Researcher: The target is 1-(5-phosphoribosyl)-5-((5-phosphoribosylamino)methylideneamino)imidazole-4-carboxamide isomerase from Thiomicrospira.

Target sequence: MSSMPVVTDIKIKQKSCLLVASFNTGEVFEYSFEYLRVFSPSAEVTGHTPDQAVLQLNKQKVNIEGIVPVGNYAIQIHFNDGHNSGIYSWDTLYSLGKNYQTNWQDYLAKVAKIAQSKVENKQGQTP

Starting nanobody, numbered sequentially: QVQLVESGGGLVQAGGSLRLSCAASGRTSNIYTMGWFRQAQGKEREFVATIDLRDGSTYYTNSVKGRFTISRDDATNTVYLQMNSLKPEDTAIYYCAAIGLRIDPGSRDYYIRIYWGQGTQVTVSS

Predicted complex (target, then binder):
């Protein structure tokens, strides 16, 4: 049985494009806006089952337009690309922060596979 | 900045009632929601109930629906949790929580702070 930490502070730094979350454990995590967008917990990104997840591309320049608290357990993030369906619970933020390197490495590997497929397609299109 | 003080905890027999209070003081003008979490020994802190201070909307975890009622007194920045038909599994430390939100008008940076009380013990004997 594990006790999930709870958030004490969230700062959204617009110029740095970072969200910074502090937890009652003393841990502080920084999240790029891109990371939050790519790993949004919305059904549009994760699907309704794990095998329906949709790889999110080209989010390097996304910005956060708004933040709305949801009860006392989560925030809803509104991105400037129109994505606003992600509800980030304190549990979700902790997991994303704790697993940042693993999640990001996995994402970069998936993006690299797409780039490799595009190279192979161009090679197959020579006259 | 904001202090939350809980009161009303104690020992009660199963089937009984308690009323918890949480008073907010300090810089309360930016408080968005207030609510309650609880933590039983050896378990995670879990959400119990919340009230949105702007429109009065309330939300409850399933295990307390119909038994617990959250309410507010706007004049005193105080939130109450009326707990009826108490069960031994309701035994826990009950924490008041509040969310503050501020937006810096120049930078548009968001500052969200979750305030926690020290907790009040509720013990329900069989």
């Amino acid at each position: 049985m594990s006790s999930m930490p709870v958030v004490t502070d969230i700062k959204i730094k617009q110029k740095s494009c970072l969200l910074v979350a502090s937890f009652n454990t003393g841990e502080v995590f920084e999240y790029s806006f891109e990371y939050l967008r790519v790993f949004s917990p919305s059904a549009e990104v994760t699907g309704h089952t794990p095998d329906q997840a949709v790889l999110q591309l080209n989010k390097q320049k996304v910005n956060i337009e708004g933040i709305v608290p949801v009860g006392n357990y989560a925030i809803q993030i509104h991105f400037n690309d129109g994505h606003n369906s992600g509800i980030y619970s304190w549990d979700t933020l902790y997991s994303l922060g704790k697993n940042y390197q693993t999640n990001w490495q996995d994402y970069l590997a998936k993006v690299a596979k797409i780039a490799q497929s595009k190279v192979e397609n161009k090679q197959g299109q020579t006259p | 900045q904001v202090q939350l003080v809980e009161s009303g905890g104690g020992l009660v027999q199963a089937g009984g009632s308690l009323r918890l209070s949480c008073a907010a003081s300090g810089r309360t003008s930016n408080i968005y929601t207030m609510g309650w979490f609880r933590q039983a020994q050896g378990k995670e802190r879990e959400f119990v109930a919340t009230i949105d201070l702007r429109d009065g909307s309330t939300y409850y975890t399933n295990s307390v629906k119909g038994r617990f009622t959250i309410s507010r007194d706007d004049a005193t920045n105080t939130v109450y949790l009326q707990m009826n038909s108490l069960k031994p599994e309701d035994t826990a430390i009950y924490y008041c929580a509040a969310i503050g939100l501020r937006i810096d008008p120049g930078s548009r940076d968001y500052y969200i702070r979750i305030y926690w009380g020290q907790g009040t013990q509720v013990t329900v004997s069989s």

Modeller: All structures and binding outcomes here are computed by a prediction model, not measured.

Researcher: What does T33F/Y110F do? T33 in CDR1 hydrogen-bonds to the target's G71 backbone. Y110 in CDR3 lies against target I12, G66 and I67 and bonds to the E65 backbone.

Modeller: It is predicted to weaken binding, so the starting design remains the parent. Both phenylalanines pack against the target, but the G71 and E65 bonds disappear. The missing hydroxyls probably matter, though I can't separate their effects.

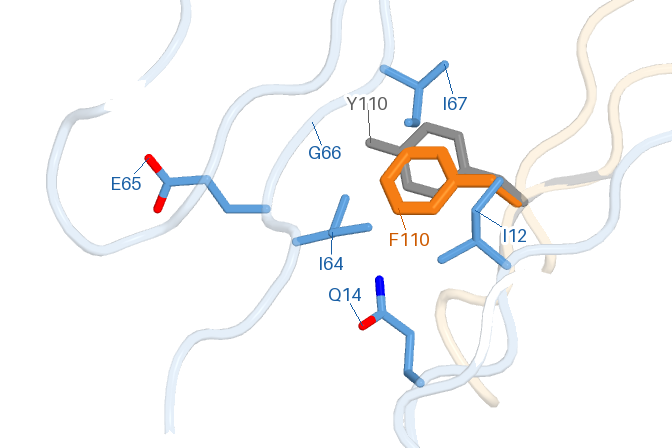
Y110F beside target I12, E65, G66 and I67, with the old side chain gray, the new one orange and target residues blue. Dashes in these pictures mark polar contacts in a single prediction; the text counts only contacts that most of the models share.

Researcher: And I99L/L101F in CDR3? I99 touches target P69, N72 and W90, while L101 touches P69.

Modeller: This mutant comes out ahead in the prediction and becomes the parent. L99 keeps the same partners, and F101 also reaches target I67. The larger ring may cover this hydrophobic patch better, though either change could be responsible.

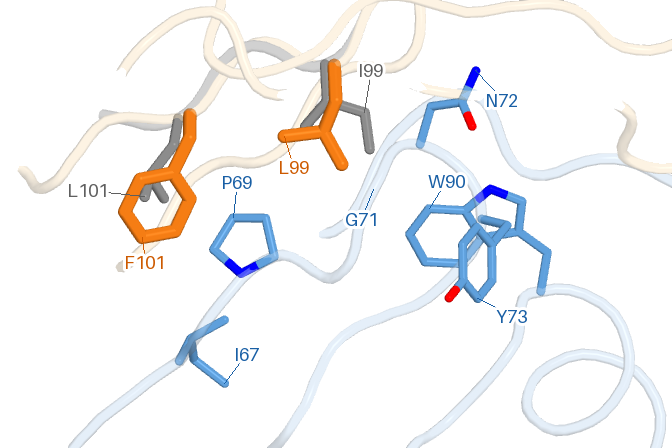
I99L/L101F near target I67, P69, N72 and W90.

Researcher: How about M34F/G35S/Y111Q? M34 and G35 in CDR1 only graze target N72, and Y111 in CDR3 rests on target K11.

Modeller: Predicted affinity is much lower. S35 bonds to N72 and Q111 to target D9, but the K11 packing goes, as does binder T33's hold on G71. The new bonds apparently can't make up for that.

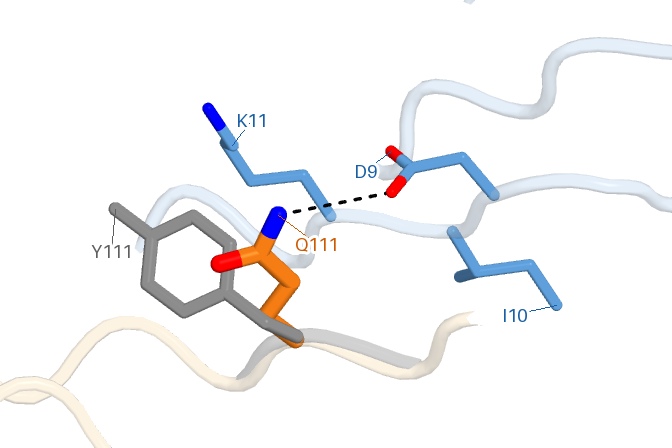
Y111Q near target D9, I10 and K11.

Researcher: What about T33Q/R113F? T33 bonds to target G71, and R113 in CDR3 forms a salt bridge with target D9.

Modeller: It falls far behind in the prediction. Q33 hardly reaches G71, and F113 lies against D9 with no way to pair with its charge. Losing both polar links is the likely cost.

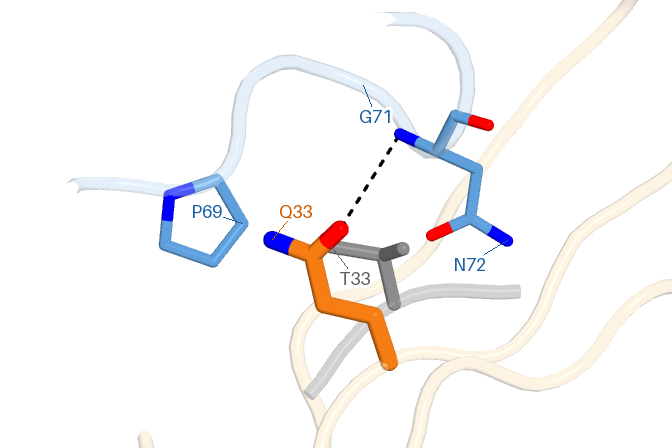
T33Q beside target P69, G71 and N72.

Researcher: Take F101I/D109S/I114L, all in CDR3. F101 covers target I67 and P69, D109 touches I12 and K13 and bonds to the Q14 backbone, and I114 meets V7 and W90.

Modeller: These are predicted to impair binding severely. No reliable binding position emerges, so contacts can't identify the cause.

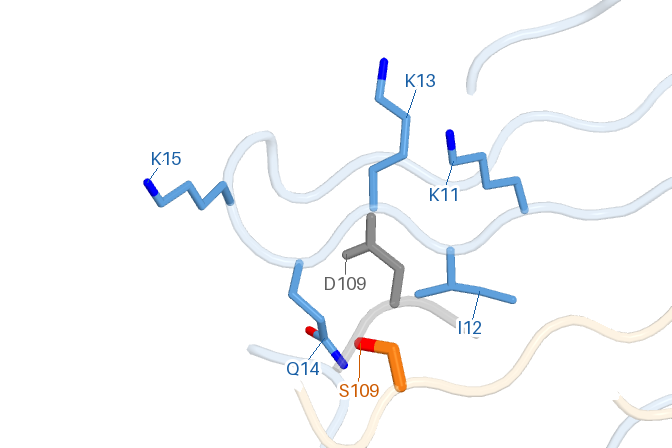
D109S, laid onto the parent's pose, near target I12, K13 and Q14.

Researcher: What happens with Y32H/T33S/D52E? Y32 in CDR1 brushes target P69, T33 bonds to G71, and D52 in CDR2 has no consistent partner.

Modeller: Predicted affinity is higher, making this the parent. H32 packs against P69, S33 bonds to the backbones of target G71 and N72, and E52 reaches the G71 backbone. A smaller 33 and a longer 52 may fit this loop more closely, although no change is isolated.

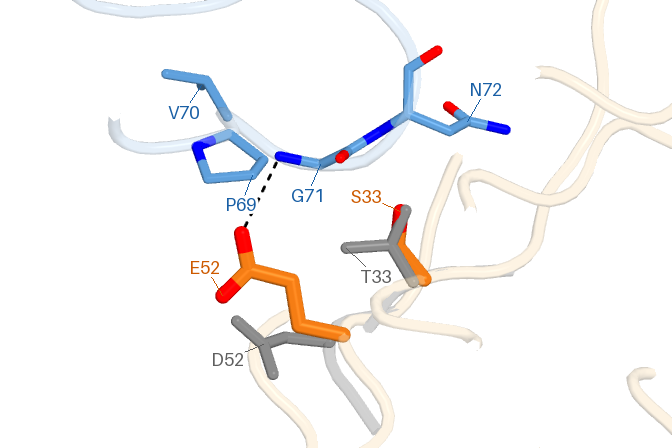
T33S/D52E around target P69, V70, G71 and N72.

Researcher: And Y59L/D109G/Y110F? Y59 in CDR2 covers target V70, G71 and Y73, while D109 and Y110 bond to the target's Q14 and E65 backbones.

Modeller: They are predicted to diminish binding greatly, leaving no dependable pose. Removing a ring and two hydrogen-bonding groups together may be too much.

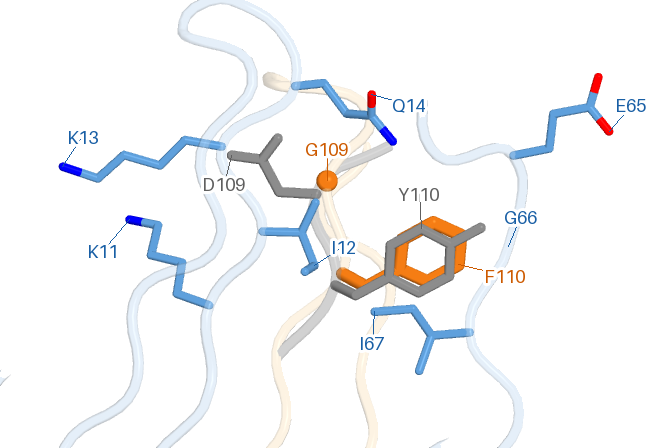
Y110F/D109G near target I12, K13, Q14 and E65.

Researcher: How does S57I/R113H fare? S57 in CDR2 has no lasting target contact, and R113 pairs with target D9.

Modeller: Predicted binding is essentially unchanged, so the parent stays. I57 also finds no partner. H113 hydrogen-bonds to D9 and the target's T8 backbone, which suggests hydrogen bonds can substitute for the salt bridge.

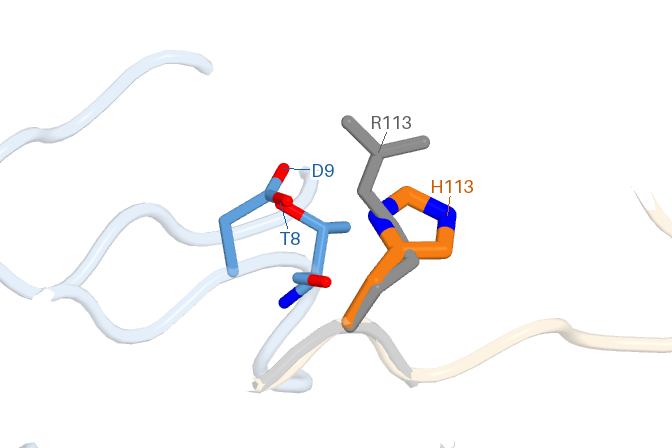
R113H beside target T8 and D9.

Researcher: What of Y59Q/L99K/R113A? Y59 covers the target's G71 loop, L99 sits against P69, N72 and W90, and R113 pairs with D9.

Modeller: The mutant comes out far behind in the prediction, with no trustworthy placement. Lysine may bury a charge in a largely hydrophobic spot, and alanine cannot bond to D9.

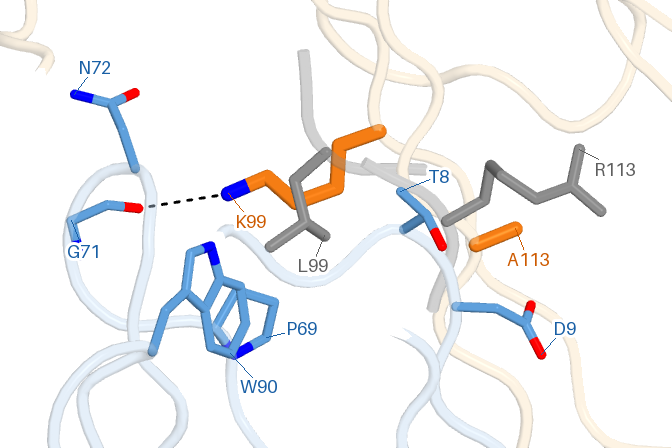
L99K/R113A with target D9, P69, N72 and W90.

Researcher: Consider R108P/I112L in CDR3. R108's backbone bonds to target Q14, and I112 pairs backbone to backbone with target I10.

Modeller: This is predicted to weaken binding. L112 keeps its pairing and adds packing on I10, while P108 touches Q14 without the bond. Proline's rigidity and lack of a backbone NH may be responsible, though leucine could contribute.

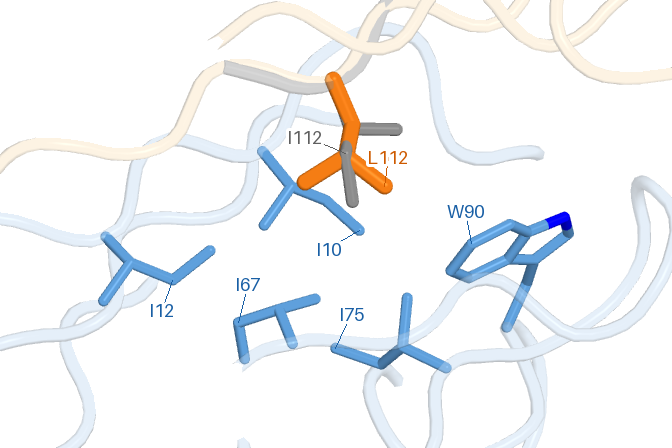
I112L among target I10, I12, I67 and W90.

Researcher: And G35T/Y110L? G35 skims target N72, while Y110 contacts I12, G66, I67 and the E65 backbone.

Modeller: Predicted affinity drops sharply. L110 loses G66 and E65. T35 presses against N72, and binder S33 loses its bond there. As with G35S, a side chain at 35 may unsettle position 33.

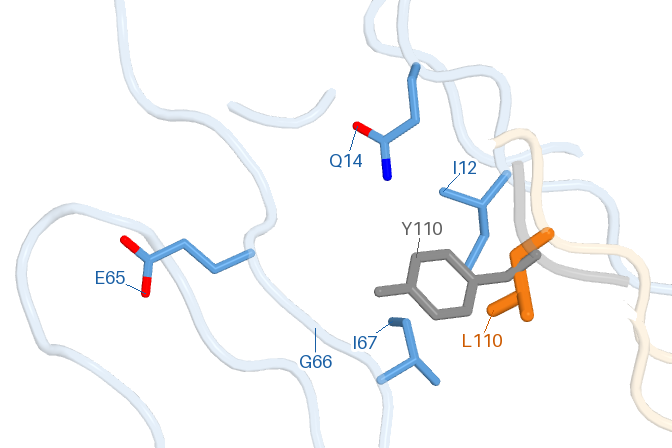
Y110L near target I12, E65, G66 and I67.

Researcher: What does D109A/Y111W give? D109 contacts target I12, K13 and Q14, and Y111 rests on K11.

Modeller: It is predicted to impair binding heavily. Both replacements make only glancing contact. Alanine lacks the carboxylate, and tryptophan may fit poorly against K11.

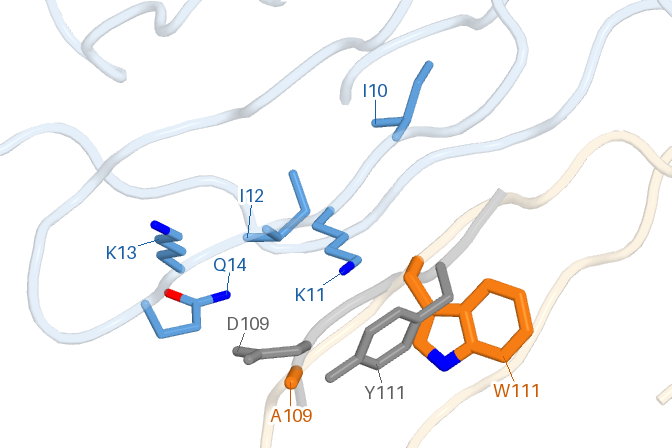
D109A/Y111W along target I10 to Q14.

Researcher: How about Y59M/A97N/D109L? Y59 covers target V70, G71 and Y73, A97 in CDR3 bonds through its backbone to target N72, and D109 bonds to Q14.

Modeller: This lands far behind in the prediction. N97 adds bonds to N72, but M59 retains only Y73 and L109 only K13. Binder R108 also lets go of Q14, so D109 may help position that part of CDR3.

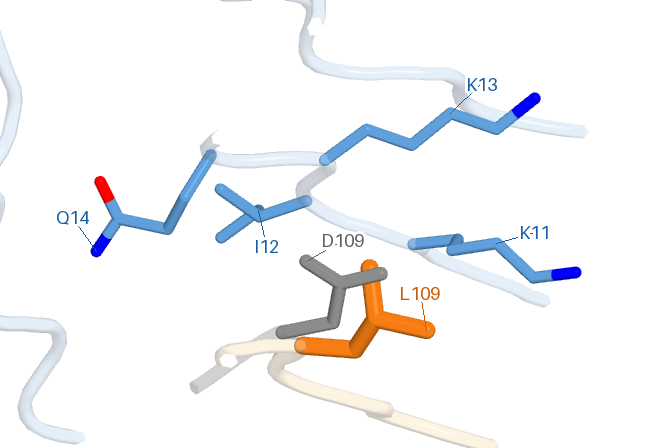
D109L beside target I12, K13 and Q14.

Researcher: And L99V/I112N/R113Y? L99 meets target P69, N72 and W90, I112 pairs with I10, and R113 with D9.

Modeller: Predicted affinity is far lower, and the complex has no convincing arrangement. Valine may underfill its site, and asparagine may suit the hydrophobic surroundings poorly, but no contacts confirm this.

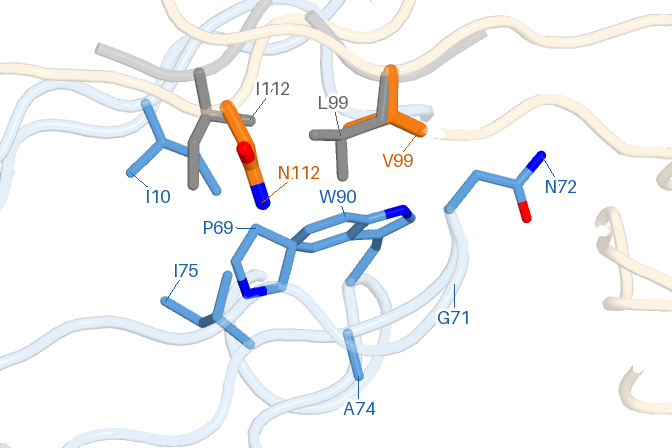
I112N/L99V, laid onto the parent's pose, near target I10, P69 and W90.

Researcher: What happens with L99R/S107A? L99 sits between target P69 and W90, and S107 in CDR3 scarcely touches target Q14.

Modeller: The pair is predicted to weaken binding drastically, with no reliable pose. Since S107 makes so little contact, I suspect the bulky, charged R99.

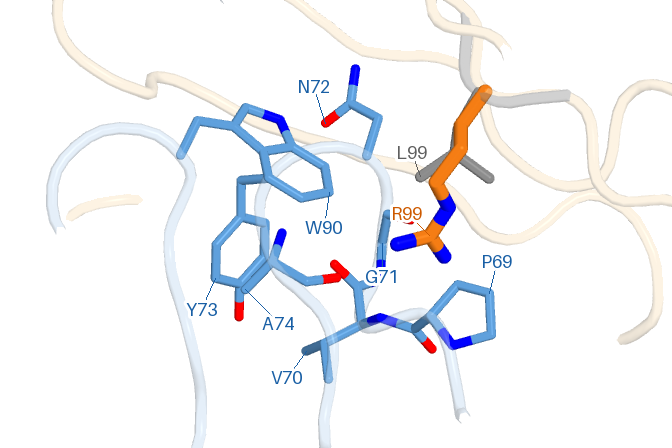
L99R, laid onto the parent's pose, among target P69, N72 and W90.

Researcher: Take S33R/F101R/I114V. S33 bonds to target G71 and N72, F101 rests on P69, and I114 touches V7 and W90.

Modeller: They are predicted to diminish binding substantially. Both arginines find backbone partners, yet R101 loses P69, V114 loses W90, and binder E52 leaves G71. R33 may crowd the loop while the other changes sacrifice hydrophobic packing.

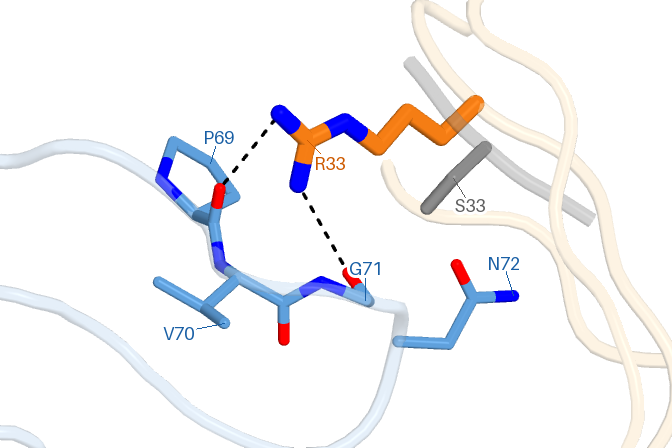
S33R beside target P69, G71 and N72.

Researcher: And L99N/S107D/Y110L? L99 contacts target P69, N72 and W90, S107 grazes Q14, and Y110 spans I12 and E65 to I67.

Modeller: It comes out far behind in the prediction, without a credible pose. A polar 99 and the loss of tyrosine at 110 are both plausible causes.

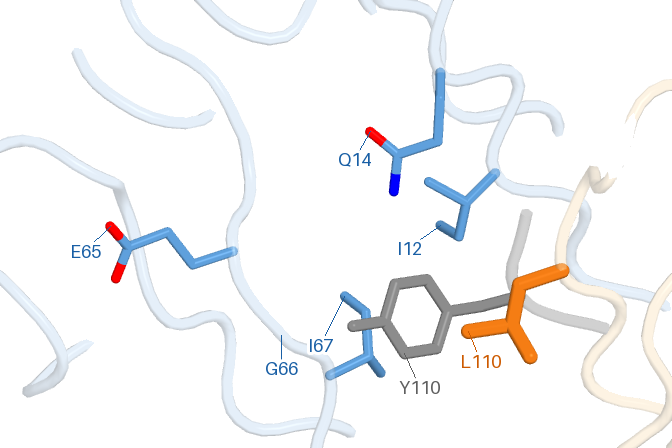
Y110L with target I12, E65, G66 and I67.

Researcher: Which design is best overall?

Modeller: The parent carrying Y32H/T33S/D52E/I99L/L101F. Its modelled interface is confident, and its predicted affinity is much higher than the starting design's.

Its sequence: QVQLVESGGGLVQAGGSLRLSCAASGRTSNIHSMGWFRQAQGKEREFVATIELRDGSTYYTNSVKGRFTISRDDATNTVYLQMNSLKPEDTAIYYCAALGFRIDPGSRDYYIRIYWGQGTQVTVSS

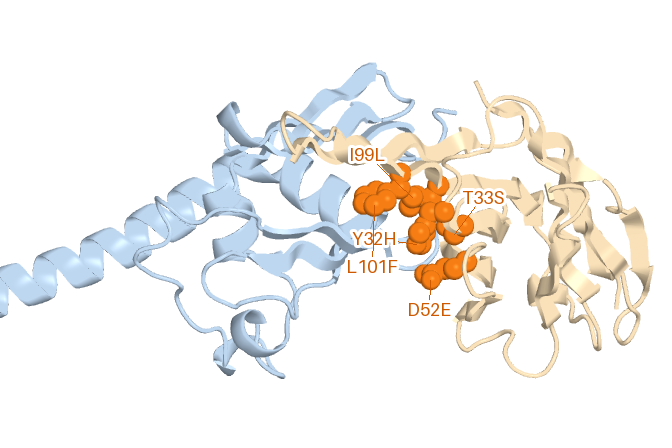
The final complex, with the target pale blue, the binder pale orange and the changed side chains as orange spheres.

Researcher: What does this target want from a binder?

Modeller: The predictions favor a CDR3 that pairs its backbone, at binder positions 110, 112 and 114, with target I12, I10 and T8. Along that stretch they favor aspartate at 109, tyrosines at 110 and 111, isoleucines at 112 and 114, and arginine or histidine at 113, facing target D9.

Around the target's P69 to Y73, they favor hydrophobic L99 and F101, a small hydroxyl-bearing residue at 33, and H32, E52 and Y59, with framework F37 and F47 packing against target Y73.

They disfavor charged or polar residues at 99, bulk at 33, side chains at 35, proline at 108, and losing D109 or Y110's hydroxyl. Every mutant combines changes, so these individual preferences remain inferences.